The target was an acyl carrier protein from Streptomyces, one of the small proteins that ferry growing acyl chains between enzymes. The site was a mostly helical surface with adjoining loops, mixing hydrophobic and charged side chains.

Target sequence: MPTDTEPAMPTDSGVPTDAEPVDSRSMAVDCGSMAVDVARIVADLLDVDQAGLTPATLLADIEGWDSVNQLRLLLHLERDLSAPLDYDRFLSAASLADLVLLARHTAAGTA

The starting binder, an antibody Fv: VH: EVKLVESGGDLVKPGGSLKLSCAASGFTIGKYLLSWVRQTPDKRLEWVATIVMKIDKIYYPDSVKGRFTISRDNAKNTLYLQIDSLKSEDTAIYFCAREGAPPALGYWGQGTSVTVSS VL: DIVMTQSPATLSVTPGDRVSLSCRASQTGGRRVHWYQQKSHESPRLLIKFAKTLESGIPSRFSGSGSGSDFTLSINSVEPEDVGVYYCQNNRFIHATFGGGTKLEIK

Computed backbone of the complex, before any changes:
Amino acid sequence: MPTDTEPAMPTDSGVPTDAEPVDSRSMAVDCGSMAVDVARIVADLLDVDQAGLTPATLLADIEGWDSVNQLRLLLHLERDLSAPLDYDRFLSAASLADLVLLARHTAAGTA
Amino acid sequence: EVKLVESGGDLVKPGGSLKLSCAASGFTIGKYLLSWVRQTPDKRLEWVATIVMKIDKIYYPDSVKGRFTISRDNAKNTLYLQIDSLKSEDTAIYFCAREGAPPALGYWGQGTSVTVSS
Amino acid sequence: DIVMTQSPATLSVTPGDRVSLSCRASQTGGRRVHWYQQKSHESPRLLIKFAKTLESGIPSRFSGSGSGSDFTLSINSVEPEDVGVYYCQNNRFIHATFGGGTKLEIK
Repeated sequence: MPTDTEPAMPTDSGVPTDAEPVDSRSMAVDCGSMAVDVARIVADLLDVDQAGLTPATLLADIEGWDSVNQLRLLLHLERDLSAPLDYDRFLSAASLADLVLLARHTAAGTA
Repeated sequence: EVKLVESGGDLVKPGGSLKLSCAASGFTIGKYLLSWVRQTPDKRLEWVATIVMKIDKIYYPDSVKGRFTISRDNAKNTLYLQIDSLKSEDTAIYFCAREGAPPALGYWGQGTSVTVSS
Repeated sequence: DIVMTQSPATLSVTPGDRVSLSCRASQTGGRRVHWYQQKSHESPRLLIKFAKTLESGIPSRFSGSGSGSDFTLSINSVEPEDVGVYYCQNNRFIHATFGGGTKLEIK
């Protein structure tokens, strides 16, 4: 929560952006009246400890990551976001931060 | 309420063909992985096909590859399994099942019975 | 492919007994083992996911444990309605494989 530090500056021009960096304290994405916790979804899907996941964590380094689990993740995220993800960006995601940014972009488009 | 209802099982001769259906209700099939699992007379369960419908990615075990074809009709919210060149070892109850989150088969239909007999 | 071996094949018990059903994977599968119950004339029902997490609505008398290649389903006080066949499943790879099942019956 950047109250006393140099804030990430969201734009004020009426064009929504996802320029704010992914906070290591939370990888949740606001989706209207509820939040989608990307790290929790990944941890539950792959059966790993959520506490060991950070924004810098590479998906391919997580035990159990493979092409099938990647597609399972896509479906899980789309269901929780109630919106389709950009498939090319999803397939290109290398880190948890990449997934959070994609989810933010998707959620901003559905609000 | 999530429901899966299989149909199309029959008594067929070896070498024949059969098309099974799985009608889904309570969810849109495109949002989940759907699988066919069969139960042989000795009560063993065997996975035989999975589809990720969003991108039509389809998976089969080697034991059925080339003879089994999974397909779908989105307008009918229905999954199909075409079984060609039927063998006696294909005798089984065929279940349609849906993965949830996490990836375990959380919903199953009642099954449809296939008997391959000369 | 991973072979899942279940033992015993049949387990005859008295209501109230504590029982354990074994499942062994031919390769290390971590915690990617799920447990299903199939009662007579019914479809399989998911009981436990990822070796130890109870599915919603499953009674707390069921529990799972294990990691690597050895997994256990436990029922701490068997009830008559628990009669049926129990299957473990590994889905670490695309090729999901089931164990041969353990039949639980009441003496």

Every structure here was predicted, and effects on binding were inferred from the computed interfaces rather than measured. Numbering runs sequentially along each chain, not by an antibody scheme. Binder residues are marked heavy or light, and all others are the target's.

The first variant carried heavy K54I in CDR-H2. The starting design had no reliable docking, so the lysine had no assignable partners. The swap gave a predicted loss, and with the placement still uncertain, no contact could explain it.

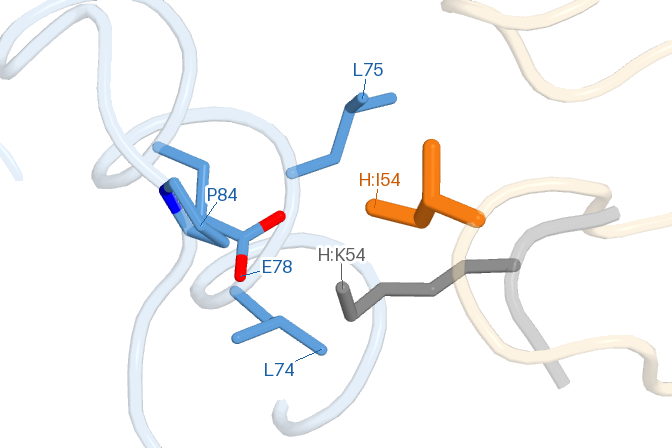
Heavy K54I, with the old side chain in gray, the new one in orange, and target L74, L75, E78 and P84 in blue. Only one of the repeated predictions is pictured each time, with dashes for its possible hydrogen bonds; the text goes by what most predictions agree on, which may be fewer bonds.

Heavy Y32M + light R31Y changed the first CDR of each chain, again at residues without known partners. This pair was expected to hurt. The binder remained unsettled, and the start stayed the running best.

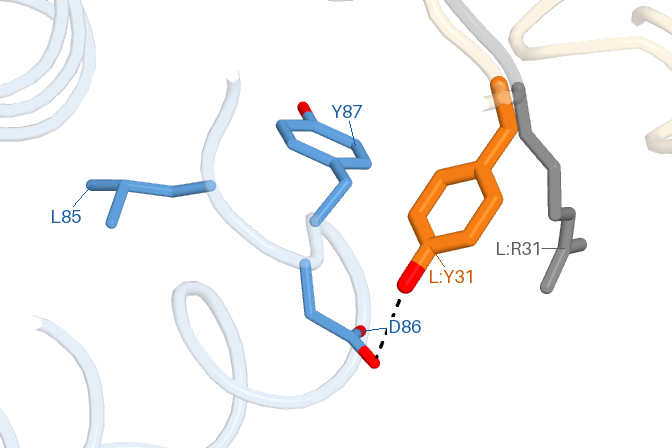
Light R31Y with target L85, D86 and Y87, the earlier binder overlaid on the variant's pose.

Heavy L33Y replaced a CDR-H1 leucine, its contacts likewise undefined, with a hydroxyl-bearing ring. A predicted loss followed, with no trustworthy structure to say why.

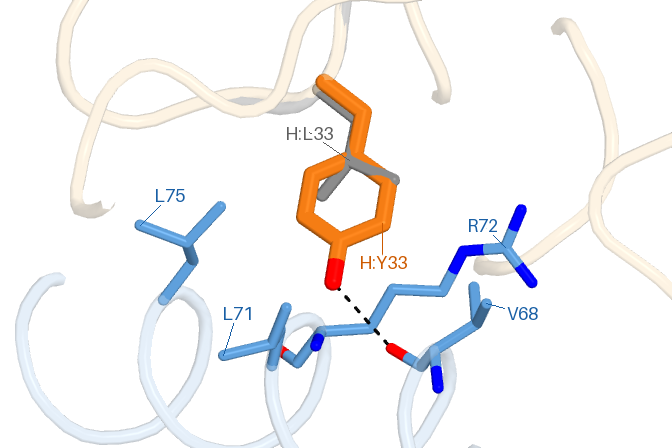
Heavy L33Y beside target V68, L71, R72 and L75.

Heavy G30L added a side chain to a CDR-H1 glycine that had no assignable contacts. The predicted gain was large, and this became the running best. The complex now had a defined pose, yet the leucine only grazed target L75. So little contact hardly explained the result; replacing a flexible glycine may instead have favored a loop shape suited to docking.

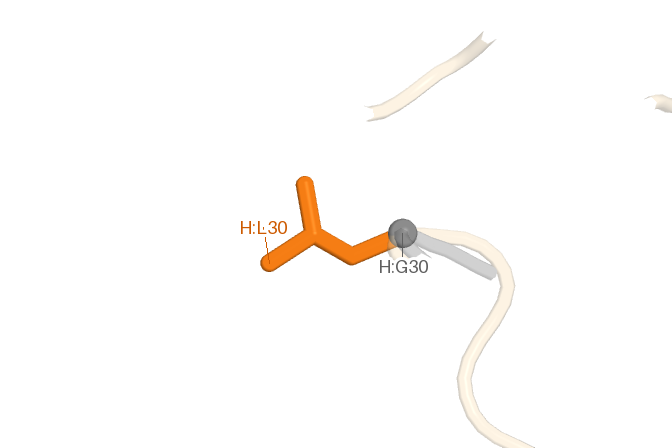
Heavy G30L, with no target residue near enough to be drawn.

Next came heavy L33F + I55V + K57I + A101E. Heavy L33 had rested on target R72 and heavy I55 on L71 and Y87, while the other two made no consistent contact. The set was expected to help, and all four swaps were carried forward.

Heavy F33 spread across target V68, L71, R72 and L75, plausibly because a broad ring suited that largely nonpolar helix face. Heavy V55 kept L71 and Y87, which heavy I57 just brushed. In CDR-H3, heavy E101 lay against H76 and R79 and formed a salt bridge with the latter, though near the like charge of D80. Elsewhere, heavy P103 gained L45, while heavy K54 lost its packing on L74 and E78, and heavy E99 its packing on R72. No single swap could take the credit.

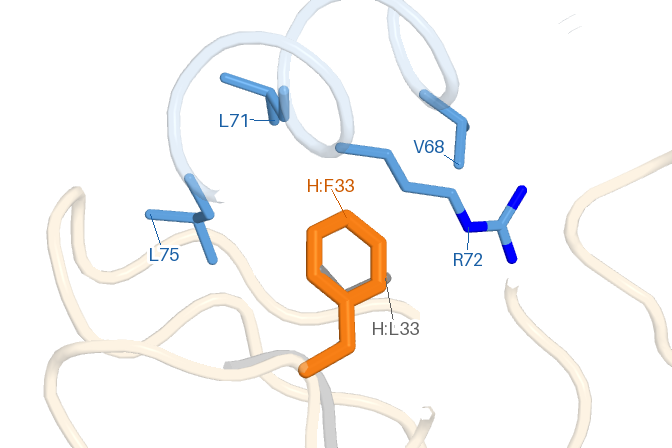
Heavy L33F beside target V68, L71, R72 and L75.

Heavy V52Y enlarged a CDR-H2 valine that sat against target L71. The result was a large predicted loss. The docking became unreliable, suggesting that a space suited to valine could not take a tyrosine.

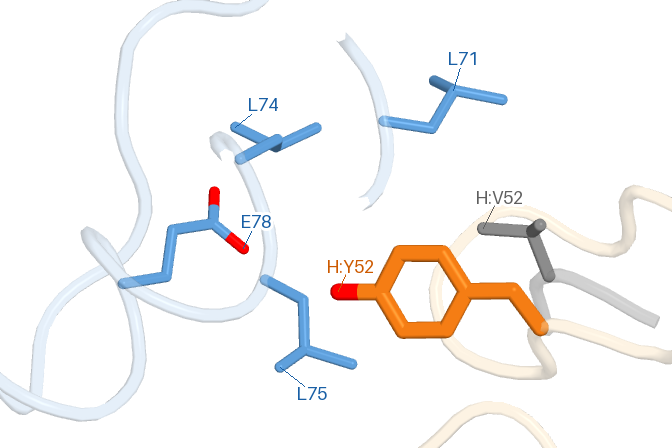
Heavy V52Y with target L71, L74, L75 and E78.

Heavy P103M replaced the CDR-H3 proline touching target L45 and R72. It was expected to hurt badly. Methionine touched the same residues, so the contacts gave no explanation, though a long, flexible side chain may have fitted this spot poorly.

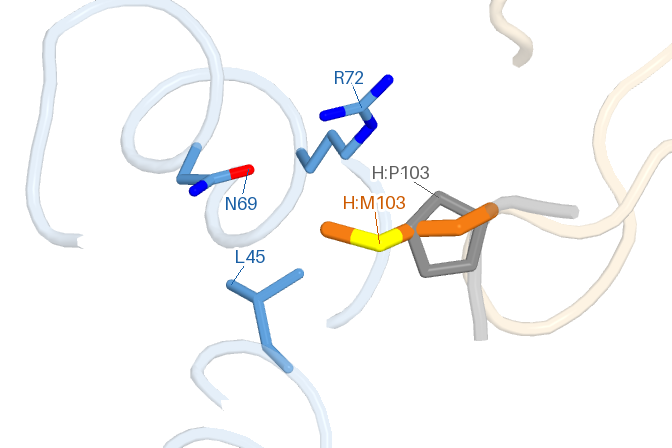
Heavy P103M near target L45, N69 and R72.

In heavy Y32W + F33M + P103A + light R31S, the outgoing heavy residues had covered target R79, the patch around L71, and L45 with R72, respectively. Light R31 had made a salt bridge with D47. Together the swaps produced a predicted loss. Heavy W32 kept R79, but heavy M33 let go of V68 and L71, and heavy A103 of L45. Light S31 offered D47 only a hydrogen bond. Thinner packing and the missing charge pair probably outweighed a new bridge from light R92 to target E63.

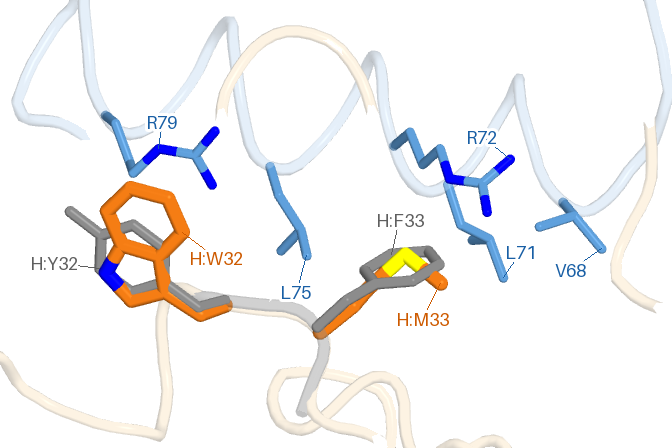
Heavy F33M + Y32W with target V68, L71, R72, L75 and R79.

Heavy F33I + Y59F + light R31Y + F50L altered the ring on the helix face, the heavy tyrosine on target V68, and two light residues against D47. The predicted loss was large. No dependable pose remained, and the damage could not be divided among the swaps.

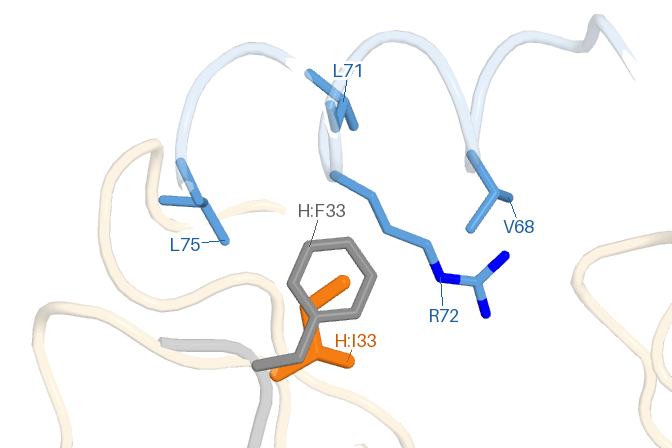
Heavy F33I beside target V68, L71, R72 and L75.

The next variant was heavy V55F + E99Q + light R31H + R32A. Heavy V55 had touched target L71 and Y87, heavy E99 and light R31 had paired with R72 and D47, and light R32 had leaned on L46 and hydrogen-bonded to its backbone. This combination was expected to hurt severely. The binder lost its defined placement, perhaps through removal of those charges, perhaps through crowding by the phenylalanine.

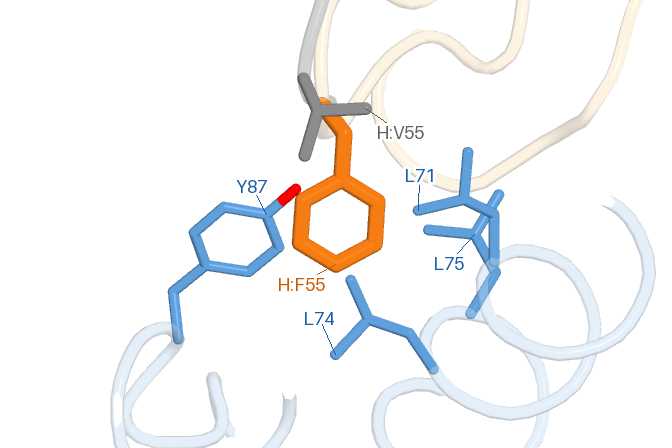
Heavy V55F with target L71, L74, L75 and Y87, the variant overlaid on the earlier design's pose.

Heavy E99D + light F50Y shortened the acid paired with target R72 and added a hydroxyl to the CDR-L2 ring lying on D47. It came out as a predicted loss. The aspartate kept the bridge and the tyrosine hydrogen-bonded to the D44 backbone, while heavy K54 gained packing on E78 and heavy E101 a hydrogen bond to H76. However, light R32 lost its bond to the L46 backbone and sat near the positive R72, which may have been the greater cost.

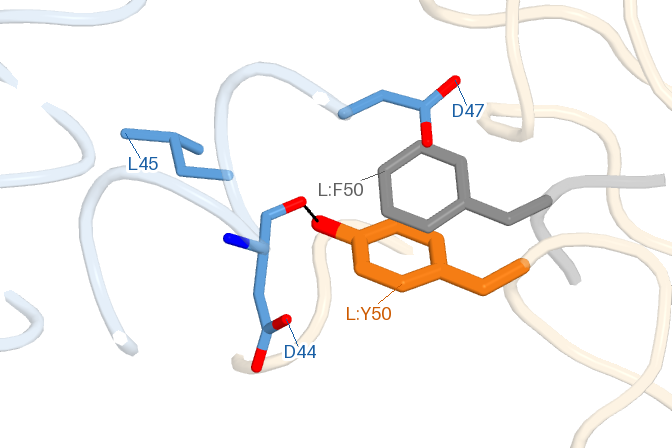
Light F50Y near target D44, L45 and D47.

Heavy Y32G + F33Y + light R32Y + F50G changed residues contacting target R79, the patch around L71, L46 and D47, respectively. A large predicted loss resulted, and the docking was no longer credible. Trading two rings for glycines probably removed packing and loosened the loops, though neither swap was isolated.

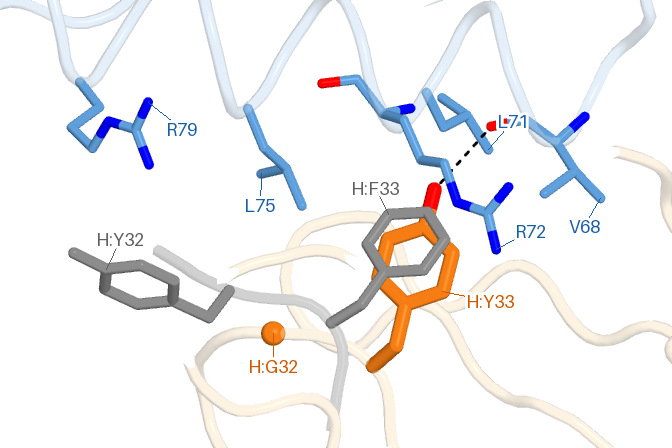
Heavy F33Y + Y32G with target V68, L71, R72, L75 and R79.

Heavy K31S + E101G involved two partners of target R79. The lysine had packed against it and made a backbone hydrogen bond, while the glutamate had supplied a salt bridge and also touched H76. Predicted binding was essentially unchanged, and the running best stood. Serine preserved the lysine's contacts, whereas glycine only skimmed L45 and R79, and heavy P103 lost L45. Either the bridge was worth little, or new contacts from light R31 to the D47 backbone and light F93 to D66 compensated.

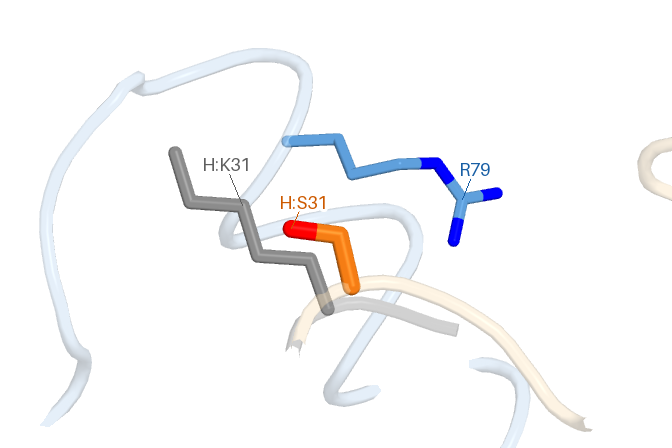
Heavy K31S beside target R79.

Light R31E reversed the charge of the CDR-L1 arginine paired with target D47. This swap alone was expected to hurt greatly. No reliable pose survived, most likely because an attraction had become a repulsion between two acids.

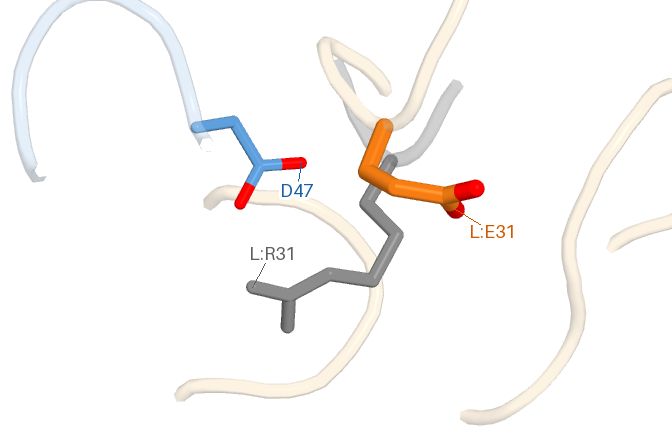
Light R31E and target D47, the variant overlaid on the earlier design's pose.

Heavy P103V + light N91E changed the proline on target L45 and R72 and a CDR-L3 asparagine that scarcely reached R72. The pair brought a predicted gain and joined the running best. Light E91 formed a salt bridge with R72, against which heavy V103 and heavy E99 now packed, and heavy P102 settled onto D44 and L45. Heavy E101 lost its packing on H76 and R79, and light R32 its bond to the L46 backbone. A second acid for the target arginine was an appealing explanation, but the compact valine may also have contributed.

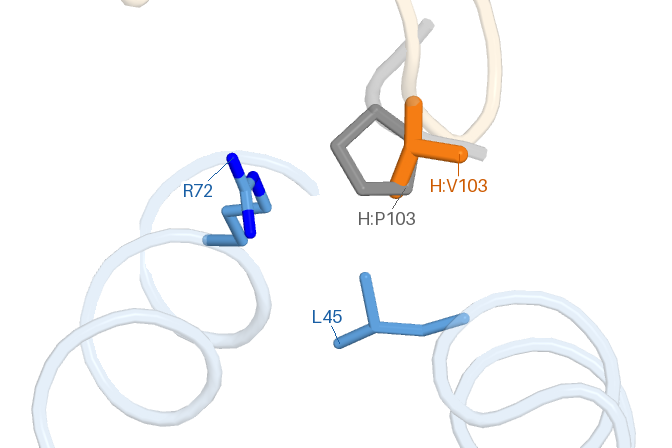
Heavy P103V with target L45 and R72, the earlier binder overlaid on the variant's pose.

Heavy K31S was then made alone, removing the lysine that lay against target R79. The predicted effect was neutral, and the swap was not kept. Serine retained both the packing and the backbone hydrogen bond, so the lysine's length and charge appeared dispensable.

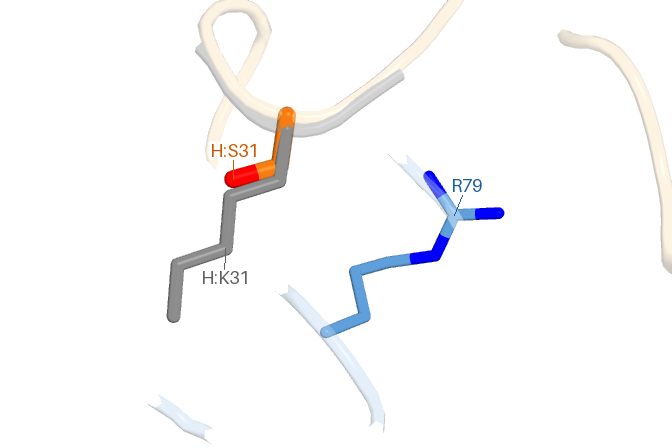
Heavy K31S next to target R79.

In heavy K54Y + I57L + Y59H + E99F, the lysine had touched target L75 and paired with E78, the isoleucine had grazed L71, the tyrosine had covered V68, and the glutamate had bridged to R72. The predicted loss was steep. The binder could no longer be placed with confidence, plausibly because bulky neutral rings had replaced two complementary charges.

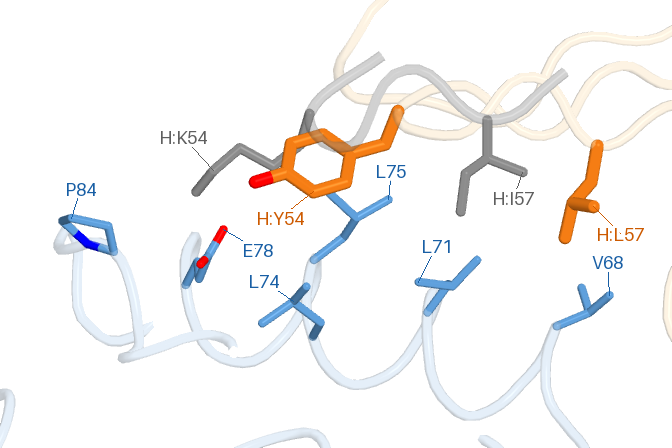
Heavy K54Y + I57L with target V68, L71, L74, L75, E78 and P84.

Heavy V55T + E101V + P102L + light I94L spanned three loops. Heavy V55 had touched target L71 and Y87, and heavy E101 had bonded to H76 and R79. Heavy P102 had lain on D44 and L45, with a backbone hydrogen bond to H76, and light I94 on V68. The set was expected to hurt considerably. Heavy T55 lost L71, heavy V101 had only a backbone hydrogen bond to R79, and heavy L102 touched D44, L45 and H76 without the hydrogen bond. Light L94 kept V68. Reduced hydrophobic cover and lost polar contacts probably added up.

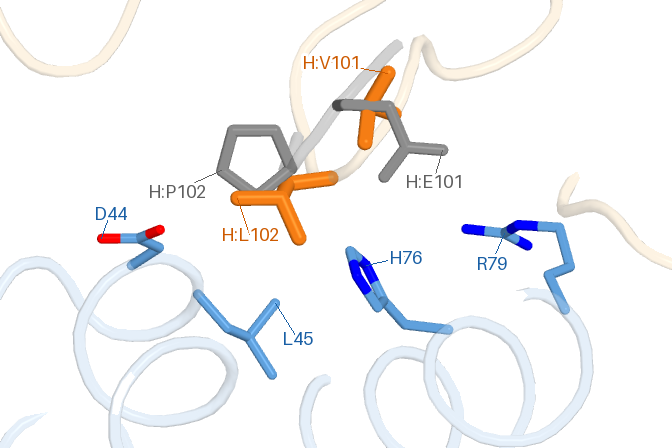
Heavy P102L + E101V with target D44, L45, H76 and R79.

The best design overall was therefore heavy G30L + L33F + I55V + K57I + A101E + P103V + light N91E, a large predicted gain over the start with a confidently modelled interface.

Its sequence: VH: EVKLVESGGDLVKPGGSLKLSCAASGFTILKYFLSWVRQTPDKRLEWVATIVMKVDIIYYPDSVKGRFTISRDNAKNTLYLQIDSLKSEDTAIYFCAREGEPVALGYWGQGTSVTVSS VL: DIVMTQSPATLSVTPGDRVSLSCRASQTGGRRVHWYQQKSHESPRLLIKFAKTLESGIPSRFSGSGSGSDFTLSINSVEPEDVGVYYCQNERFIHATFGGGTKLEIK

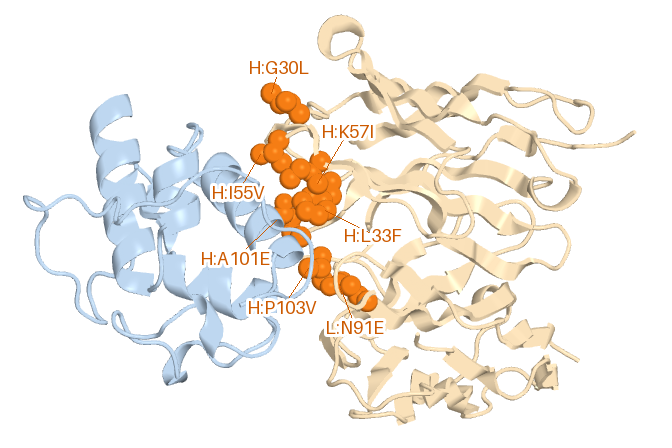
The final complex, with the target in pale blue, the binder in pale orange, and side chains that differ from the start as orange spheres.

Taken together, the predictions favored a hydrophobic center flanked by matched charges. Target V68, L71, L75 and Y87 were covered by phenylalanine at heavy 33 and small valines at heavy 52 and 55, helped by heavy Y59 and light F93 and I94. Leucine at heavy 30 was strongly preferred to glycine despite making little contact. The favored charges were acids at heavy 99 and light 91 for target R72, arginine at light 31 for D47, and lysine at heavy 54 for E78, although only the D47 pairing was tested by a lone swap. In CDR-H3, compact residues, proline at heavy 102 and valine at heavy 103, suited the surface around target L45 and R72. The R79 edge was more forgiving, accepting serine at heavy 31 and, alongside it, glycine at heavy 101.

The predictions argued most clearly against a bulky ring at heavy 52, methionine at heavy 103 and an acid at light 31. Less directly, since those swaps came in groups, they disfavored replacing heavy F33 or stripping away the charged partners of target D47, R72 and E78.